The target is a helix-turn-helix transcriptional regulator from Fusobacterium.

Target sequence: MNIENRKSFGEVLKEVRLKNGDSMKSLSEKLGIFYTYVDKIEKNVRPINKNIFEKLLKAYSSDKKKLITAYTLEVFPENSIKDLKLLFDSNDYEFLYKFLFENLTDEEKKNLLKNMYDRLEIDCYKKGTYEKNKRKLELIKNKIDNLE

Starting minibinder sequence: SIKEVFKELKEFVEERMEEYEEALEELIEEIEESDDPDPEDIKEKIEDIAGSIFILKLMLGFLKLFAN

Modelled complex:
Amino acid sequence: MNIENRKSFGEVLKEVRLKNGDSMKSLSEKLGIFYTYVDKIEKNVRPINKNIFEKLLKAYSSDKKKLITAYTLEVFPENSIKDLKLLFDSNDYEFLYKFLFENLTDEEKKNLLKNMYDRLEIDCYKKGTYEKNKRKLELIKNKIDNLE
Amino acid sequence: SIKEVFKELKEFVEERMEEYEEALEELIEEIEESDDPDPEDIKEKIEDIAGSIFILKLMLGFLKLFAN
Repeated sequence: MNIENRKSFGEVLKEVRLKNGDSMKSLSEKLGIFYTYVDKIEKNVRPINKNIFEKLLKAYSSDKKKLITAYTLEVFPENSIKDLKLLFDSNDYEFLYKFLFENLTDEEKKNLLKNMYDRLEIDCYKKGTYEKNKRKLELIKNKIDNLE
Repeated sequence: SIKEVFKELKEFVEERMEEYEEALEELIEEIEESDDPDPEDIKEKIEDIAGSIFILKLMLGFLKLFAN
């Protein structure tokens, strides 16, 4: 699944609306909202709320699954994921991060490893996968703790 | 060595990322396979996975630089 290349909910809504031959005003009348709210949803300026989304699914029932998929994936804001990729795939930023890392003390590097480990351990507990991953987590923790 | 520890952590994060991406695909398939999918239930499950994927991608960005 390529999240950063997916169409936004607003883009999917516009495509479905045009497929059904509706203007923004026509759709707004079906949903009981102002057409400016439809415009803002399609431009990703405002998220659709739950109650309006339920009405939308009734209006465009043949595209229900496409709309639900786009709706559930809105938690992955395209810009946030794309910004992280740009940050770590850029040659300029790669040189900057290597420079910063080479200037960290061994103690600072050890603390970075401890912080990453702690977050991964918490994540495994929250997901119910700690027992599955316990051996690897303990090995990594012991190696971190035994760094000079 | 510290570089070796970064490498092992990177591999662990990659394994978790792979599992979470598979779980995400399964939730999207639930939409396609269900007669009446519950969008709020699925959105909540995806939101939980999305938080983990975001953190793991951030970690991988650093780990790729520091492991090699």

Every structure and binding outcome here is a prediction from a modelled interface, not a measurement.

Consider trial 1, with three binder replacements: L to E at position 56, K to L at 57 and L to T at 58. Together they are predicted to bind far more weakly than the starting design, which remains the baseline, or best design so far. On the binder's second helix, E56 forms a salt bridge with target K127 but lies near the like charge of target D123. L57 trades a salt bridge with target E4 for packing against target I81, L84 and K85, while T58 only grazes target F88. Charge repulsion and the lost bridge may outweigh the gains.

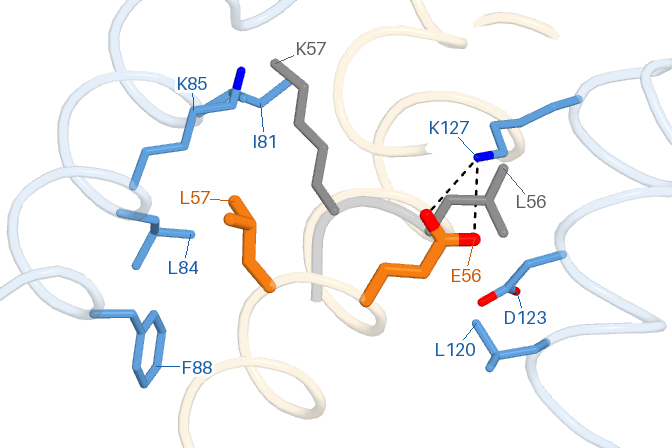
K to L at 57 and L to E at 56 near target I81, L84, D123 and K127, with old side chains gray, new ones orange and target residues blue. Dashes in these pictures mark polar contacts in a single prediction; only those that persist from model to model count as bonds in the text.

Trial 2 builds K to F at position 43 and I to M at 46 into the baseline. The variant is the weaker predicted binder and is dropped. F43 reaches target K50, F53 and E54 but leaves T72 and V75, and M46 exchanges target L73 for Y71 and V75. Binder I31 also loses contacts, suggesting that the new side chains disturb the neighboring fit.

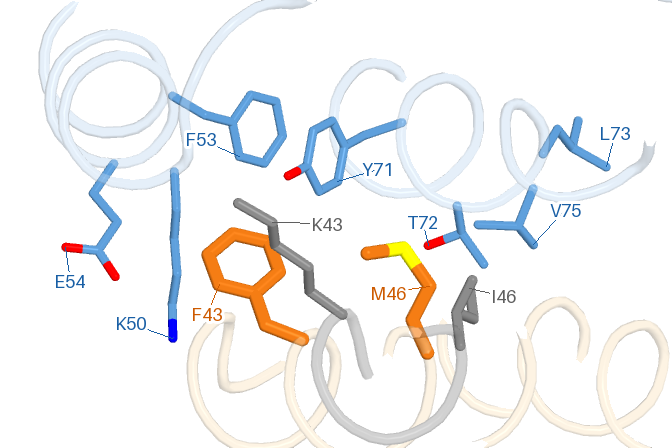
K to F at 43 and I to M at 46 near target F53, Y71 and T72.

Computed for trial 3, with K to E at position 43, S to Q at 52 and M to N at 59: far weaker binding, so the baseline stands. The variant cannot be placed reliably, leaving only the old contacts as clues. Binder S52 hydrogen-bonds to target D123 and K127, and binder M59 rests against target M116, R119 and L120, where a short, polar asparagine probably fits poorly.

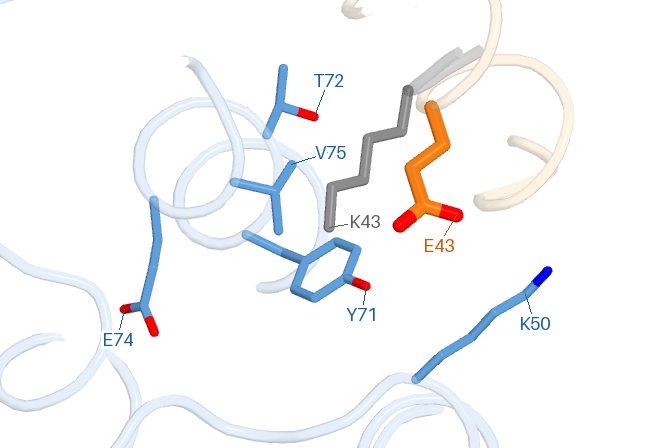
K to E at 43 near target Y71, T72 and V75.

Trial 4 compares I to L at position 2, E to P at 25 and D to E at 48 with the baseline. Predicted binding is far worse, and the variant is discarded. L2 loses target L113, P25 loses a hydrogen bond to the backbone of target M1, and the longer E48 loses the salt bridge to target K127 despite keeping its charge. Proline may also distort the first helix.

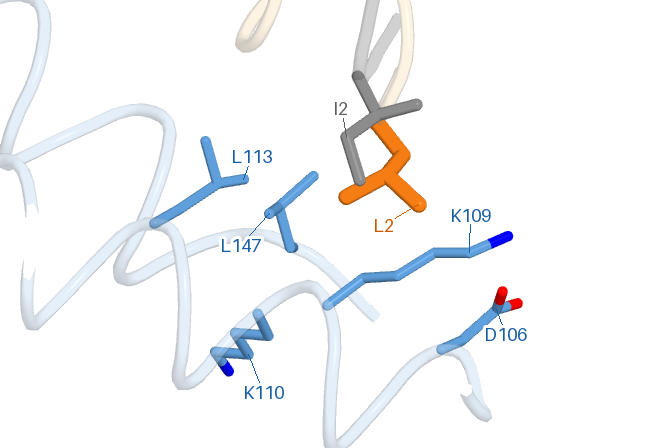
I to L at 2 near target K109, L113 and L147.

Consider trial 5, E to I at position 8 and L to V at 9, which is predicted to improve binding. I8 gives up a salt bridge with target K143 but still packs against it and adds target I140. The smaller V9 meets target L113 instead of M116, L120 and I140. Nonpolar packing here may be worth more than the bridge, although neither replacement is tested alone. Both enter the baseline.

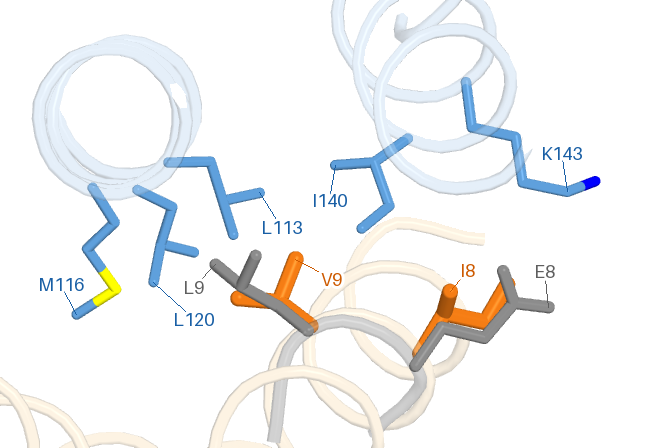
E to I at 8 and L to V at 9 near target L113, I140 and K143.

Trial 6 builds E to L at position 15 and I to A at 42 into this baseline. It is the weaker predicted binder and is set aside. Uncharged L15 cannot keep the salt bridge to target K136, and A42 scarcely reaches target T72, against which isoleucine packs. Either loss could account for the decline.

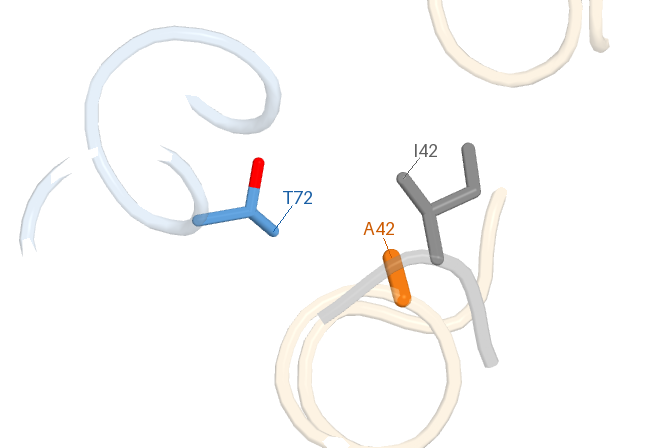
I to A at 42 beside target T72.

Computed for trial 7, with F to H at position 12, L to K at 24 and I to T at 28: essentially unaltered binding, so the baseline stays. H12 keeps target L120, N133 and I140 but loses K136 and L137. Binder positions 24 and 28 let go of target I3, F76 and L73. The binder shifts, and new contacts, including its R16 with target L120, may compensate.

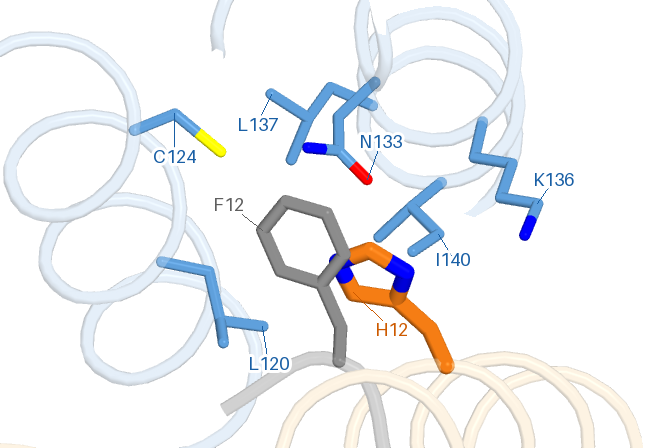
F to H at 12 near target L120, N133 and I140.

Trial 8 weighs Y to R at position 20 and I to T at 49 against the baseline. Its modelled binding is worse, and neither is kept. R20 replaces tyrosine's hydrogen bond and packing at target D123 with a salt bridge, while binder S52 loses its hydrogen bond to target K127. Position 49 only brushes that lysine in either form. A neutral ring may suit this mixed-charge patch better than arginine.

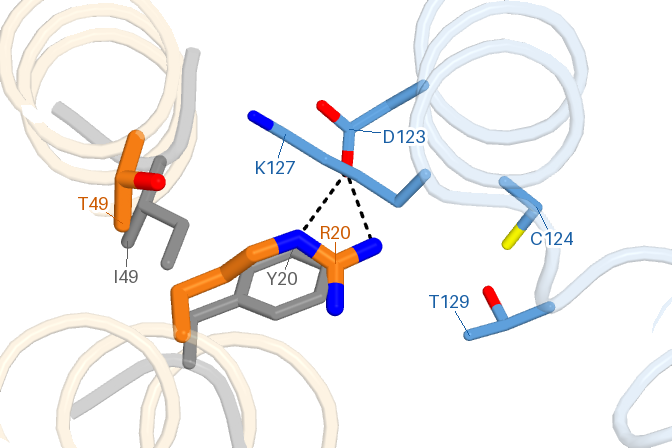
Y to R at 20 and I to T at 49 near target D123 and K127.

Consider trial 9, F to W at position 6, E to W at 15 and F to L at 66, which is expected to worsen binding. W6 adds target M116, but W15 substitutes packing for the salt bridge to target K136, and L66 loses target L112. The extra aromatic bulk apparently does not repay these losses, and the baseline holds.

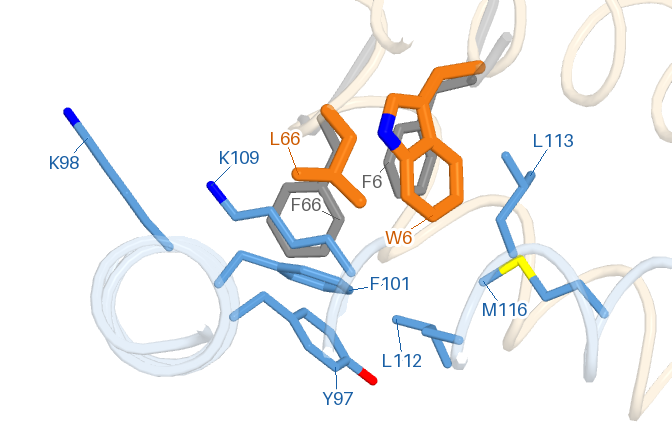
F to W at 6 and F to L at 66 near target F101, L112 and M116.

Trial 10 is built from the baseline with V to I at position 9, E to L at 40 and I to S at 49. It is by far the weaker predicted binder and is dropped. I9 moves from target L113 to I140. L40 loses glutamate's packing against target K50 and Y71, along with its hydrogen bond to that tyrosine. Position 49 hardly meets the target, but serine there might destabilize the binder's helix.

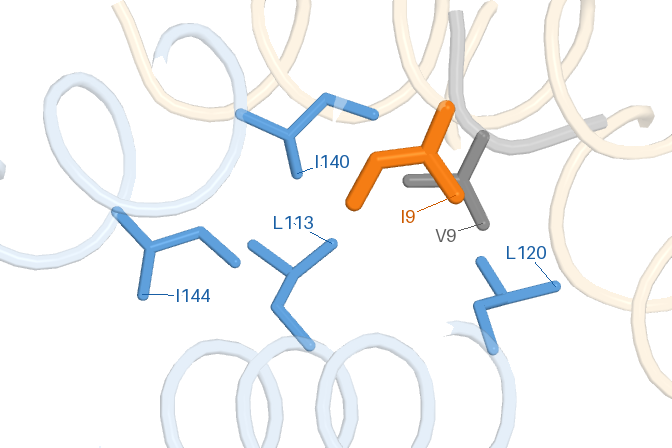
V to I at 9 near target L113 and I140.

Computed for trial 11, with F to W at position 6, L to F at 63 and L to G at 65: weaker binding, leaving the baseline in place. W6 exchanges target K109 for F101 and M116, F63 loses target M116, and G65 has no side chain to lay against target Y97. Glycine may also loosen the end of the helix.

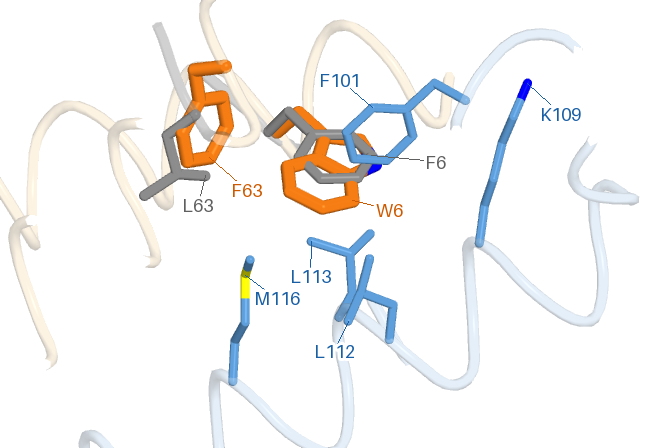
F to W at 6 and L to F at 63 near target F101, L113 and M116.

Trial 12 sets I to V at position 31 and L to N at 65 against the baseline. Predicted binding is about equivalent, and neither is adopted. The shorter V31 loses target K65, I68 and T69, while N65 still lies against target Y97. The binder settles differently, and new contacts from its F54 to target K85 and its F62 to target L112 may offset the losses.

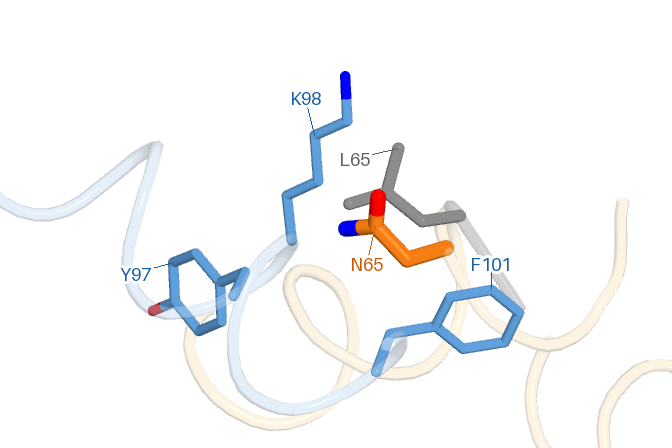
L to N at 65 near target Y97, K98 and F101, with the old binder overlaid on the new pose.

Consider trial 13, F to K at position 12, L to E at 58 and L to K at 65, which is predicted to worsen binding greatly and is discarded. No dependable bound structure emerges. In the baseline, these positions cover largely hydrophobic target residues, including L120, I140, F88 and Y97, so the cost of burying charges is a plausible cause.

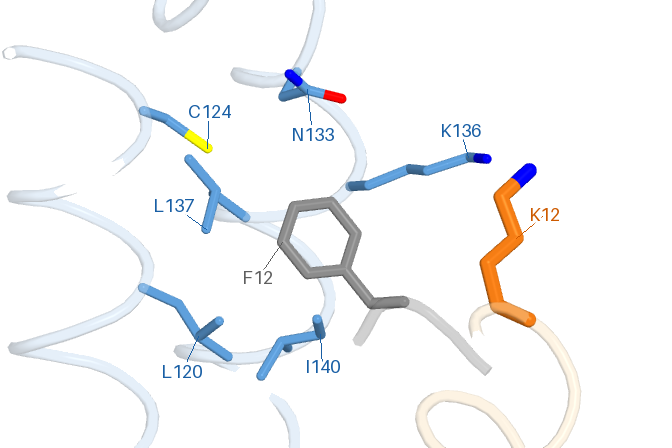
F to K at 12 near target L120, L137 and I140, with the variant overlaid on the earlier pose.

Trial 14 builds in M to I at position 59, F to I at 62 and F to L at 66. It is predicted to be a weaker binder than the baseline, which stays. I59 loses target R119, I62 trades target Y97 for L112, and L66 loses target F101. All three remain hydrophobic, so their shorter reach or altered shape may be responsible.

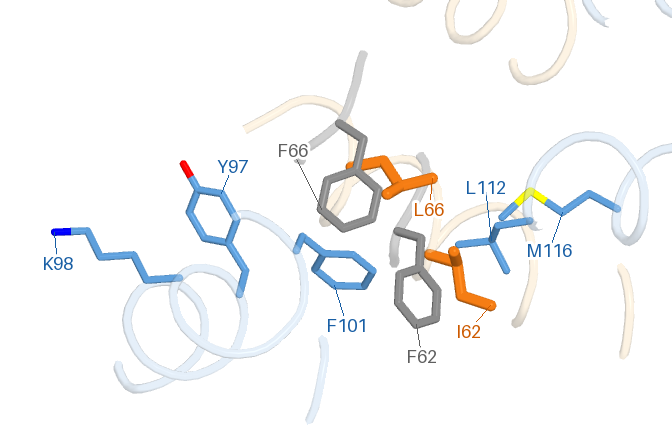
F to I at 62 and F to L at 66 near target Y97, F101 and L112.

Computed for trial 15, with I to M at position 55, L to Q at 58 and F to I at 62: tighter binding. All three join the baseline. Where isoleucine has no lasting contact, the longer, flexible M55 reaches target R119 and D123. Q58 largely releases target F88, and I62 swaps target Y97 for F101 while keeping M116. Methionine's reach is a plausible benefit, but no variant isolates it.

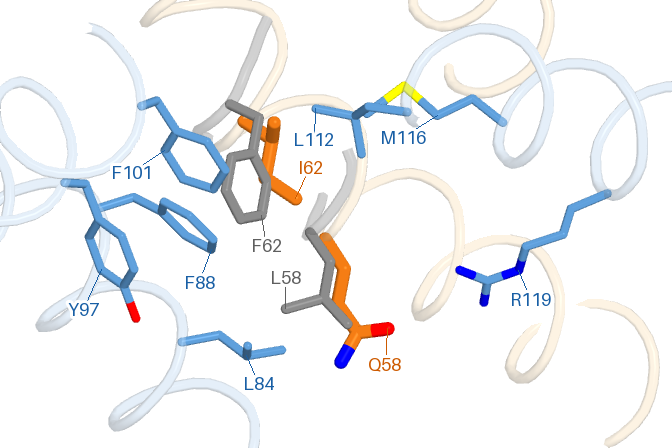
L to Q at 58 and F to I at 62 near target F88, F101 and M116.

Trial 16 compares F to I at position 6, M to L at 17 and F to L at 66 with the updated baseline. Modelled binding is about equivalent, so none is kept. I6 retains target L113 but loses K109, while L66 adds target L112, perhaps in compensation. Position 17 has no stable target contact in either form.

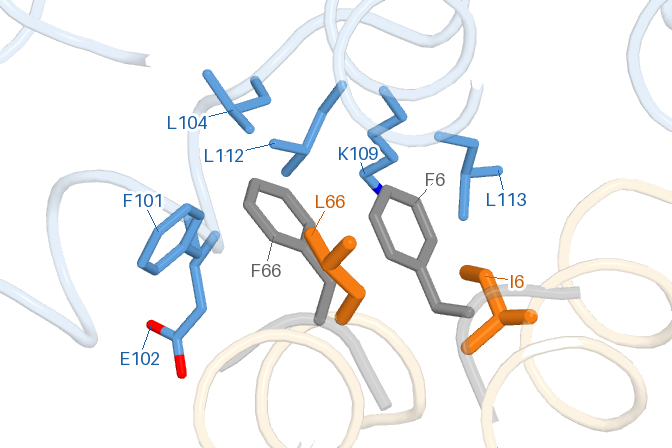
F to I at 6 and F to L at 66 near target K109, L112 and L113.

The best design comes from trial 15 and is predicted to bind far better than the start. It carries E to I at 8, L to V at 9, I to M at 55, L to Q at 58 and F to I at 62.

Final sequence: SIKEVFKIVKEFVEERMEEYEEALEELIEEIEESDDPDPEDIKEKIEDIAGSIFMLKQMLGILKLFAN

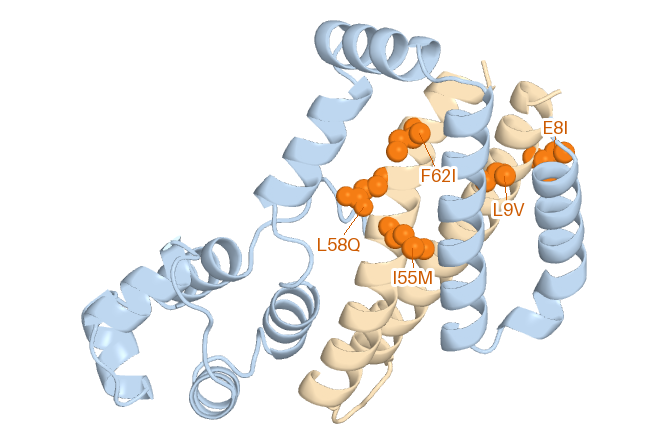
The final complex, with the target pale blue, the binder pale orange and side chains that differ from the start as orange spheres.

The predictions favor a long hydrophobic face across both binder helices, although grouped replacements leave each position's preference tentative. On the first helix, nonpolar side chains at 2, 5, 6, 8, 9 and 12 cover the target surface around L113, L120, I140 and K143. On the second, methionines at 55 and 59 meet target R119, hydrophobic residues at 62, 63 and 66 cover target F101 and M116, and isoleucines at 42 and 46 fit against target T72.

Around this face, the predictions favor keeping the binder's polar partners: E15 for target K136, E40 for target Y71, K57 for target E4, and Y20, D48 and S52 for target D123 and K127. Neutral polar residues appear tolerable at binder positions 12, 58 and 65, whereas charging all three is disfavored. Variants with tryptophan at 6, a replacement for lysine at 43, or proline or glycine within a helix are also predicted to bind more weakly.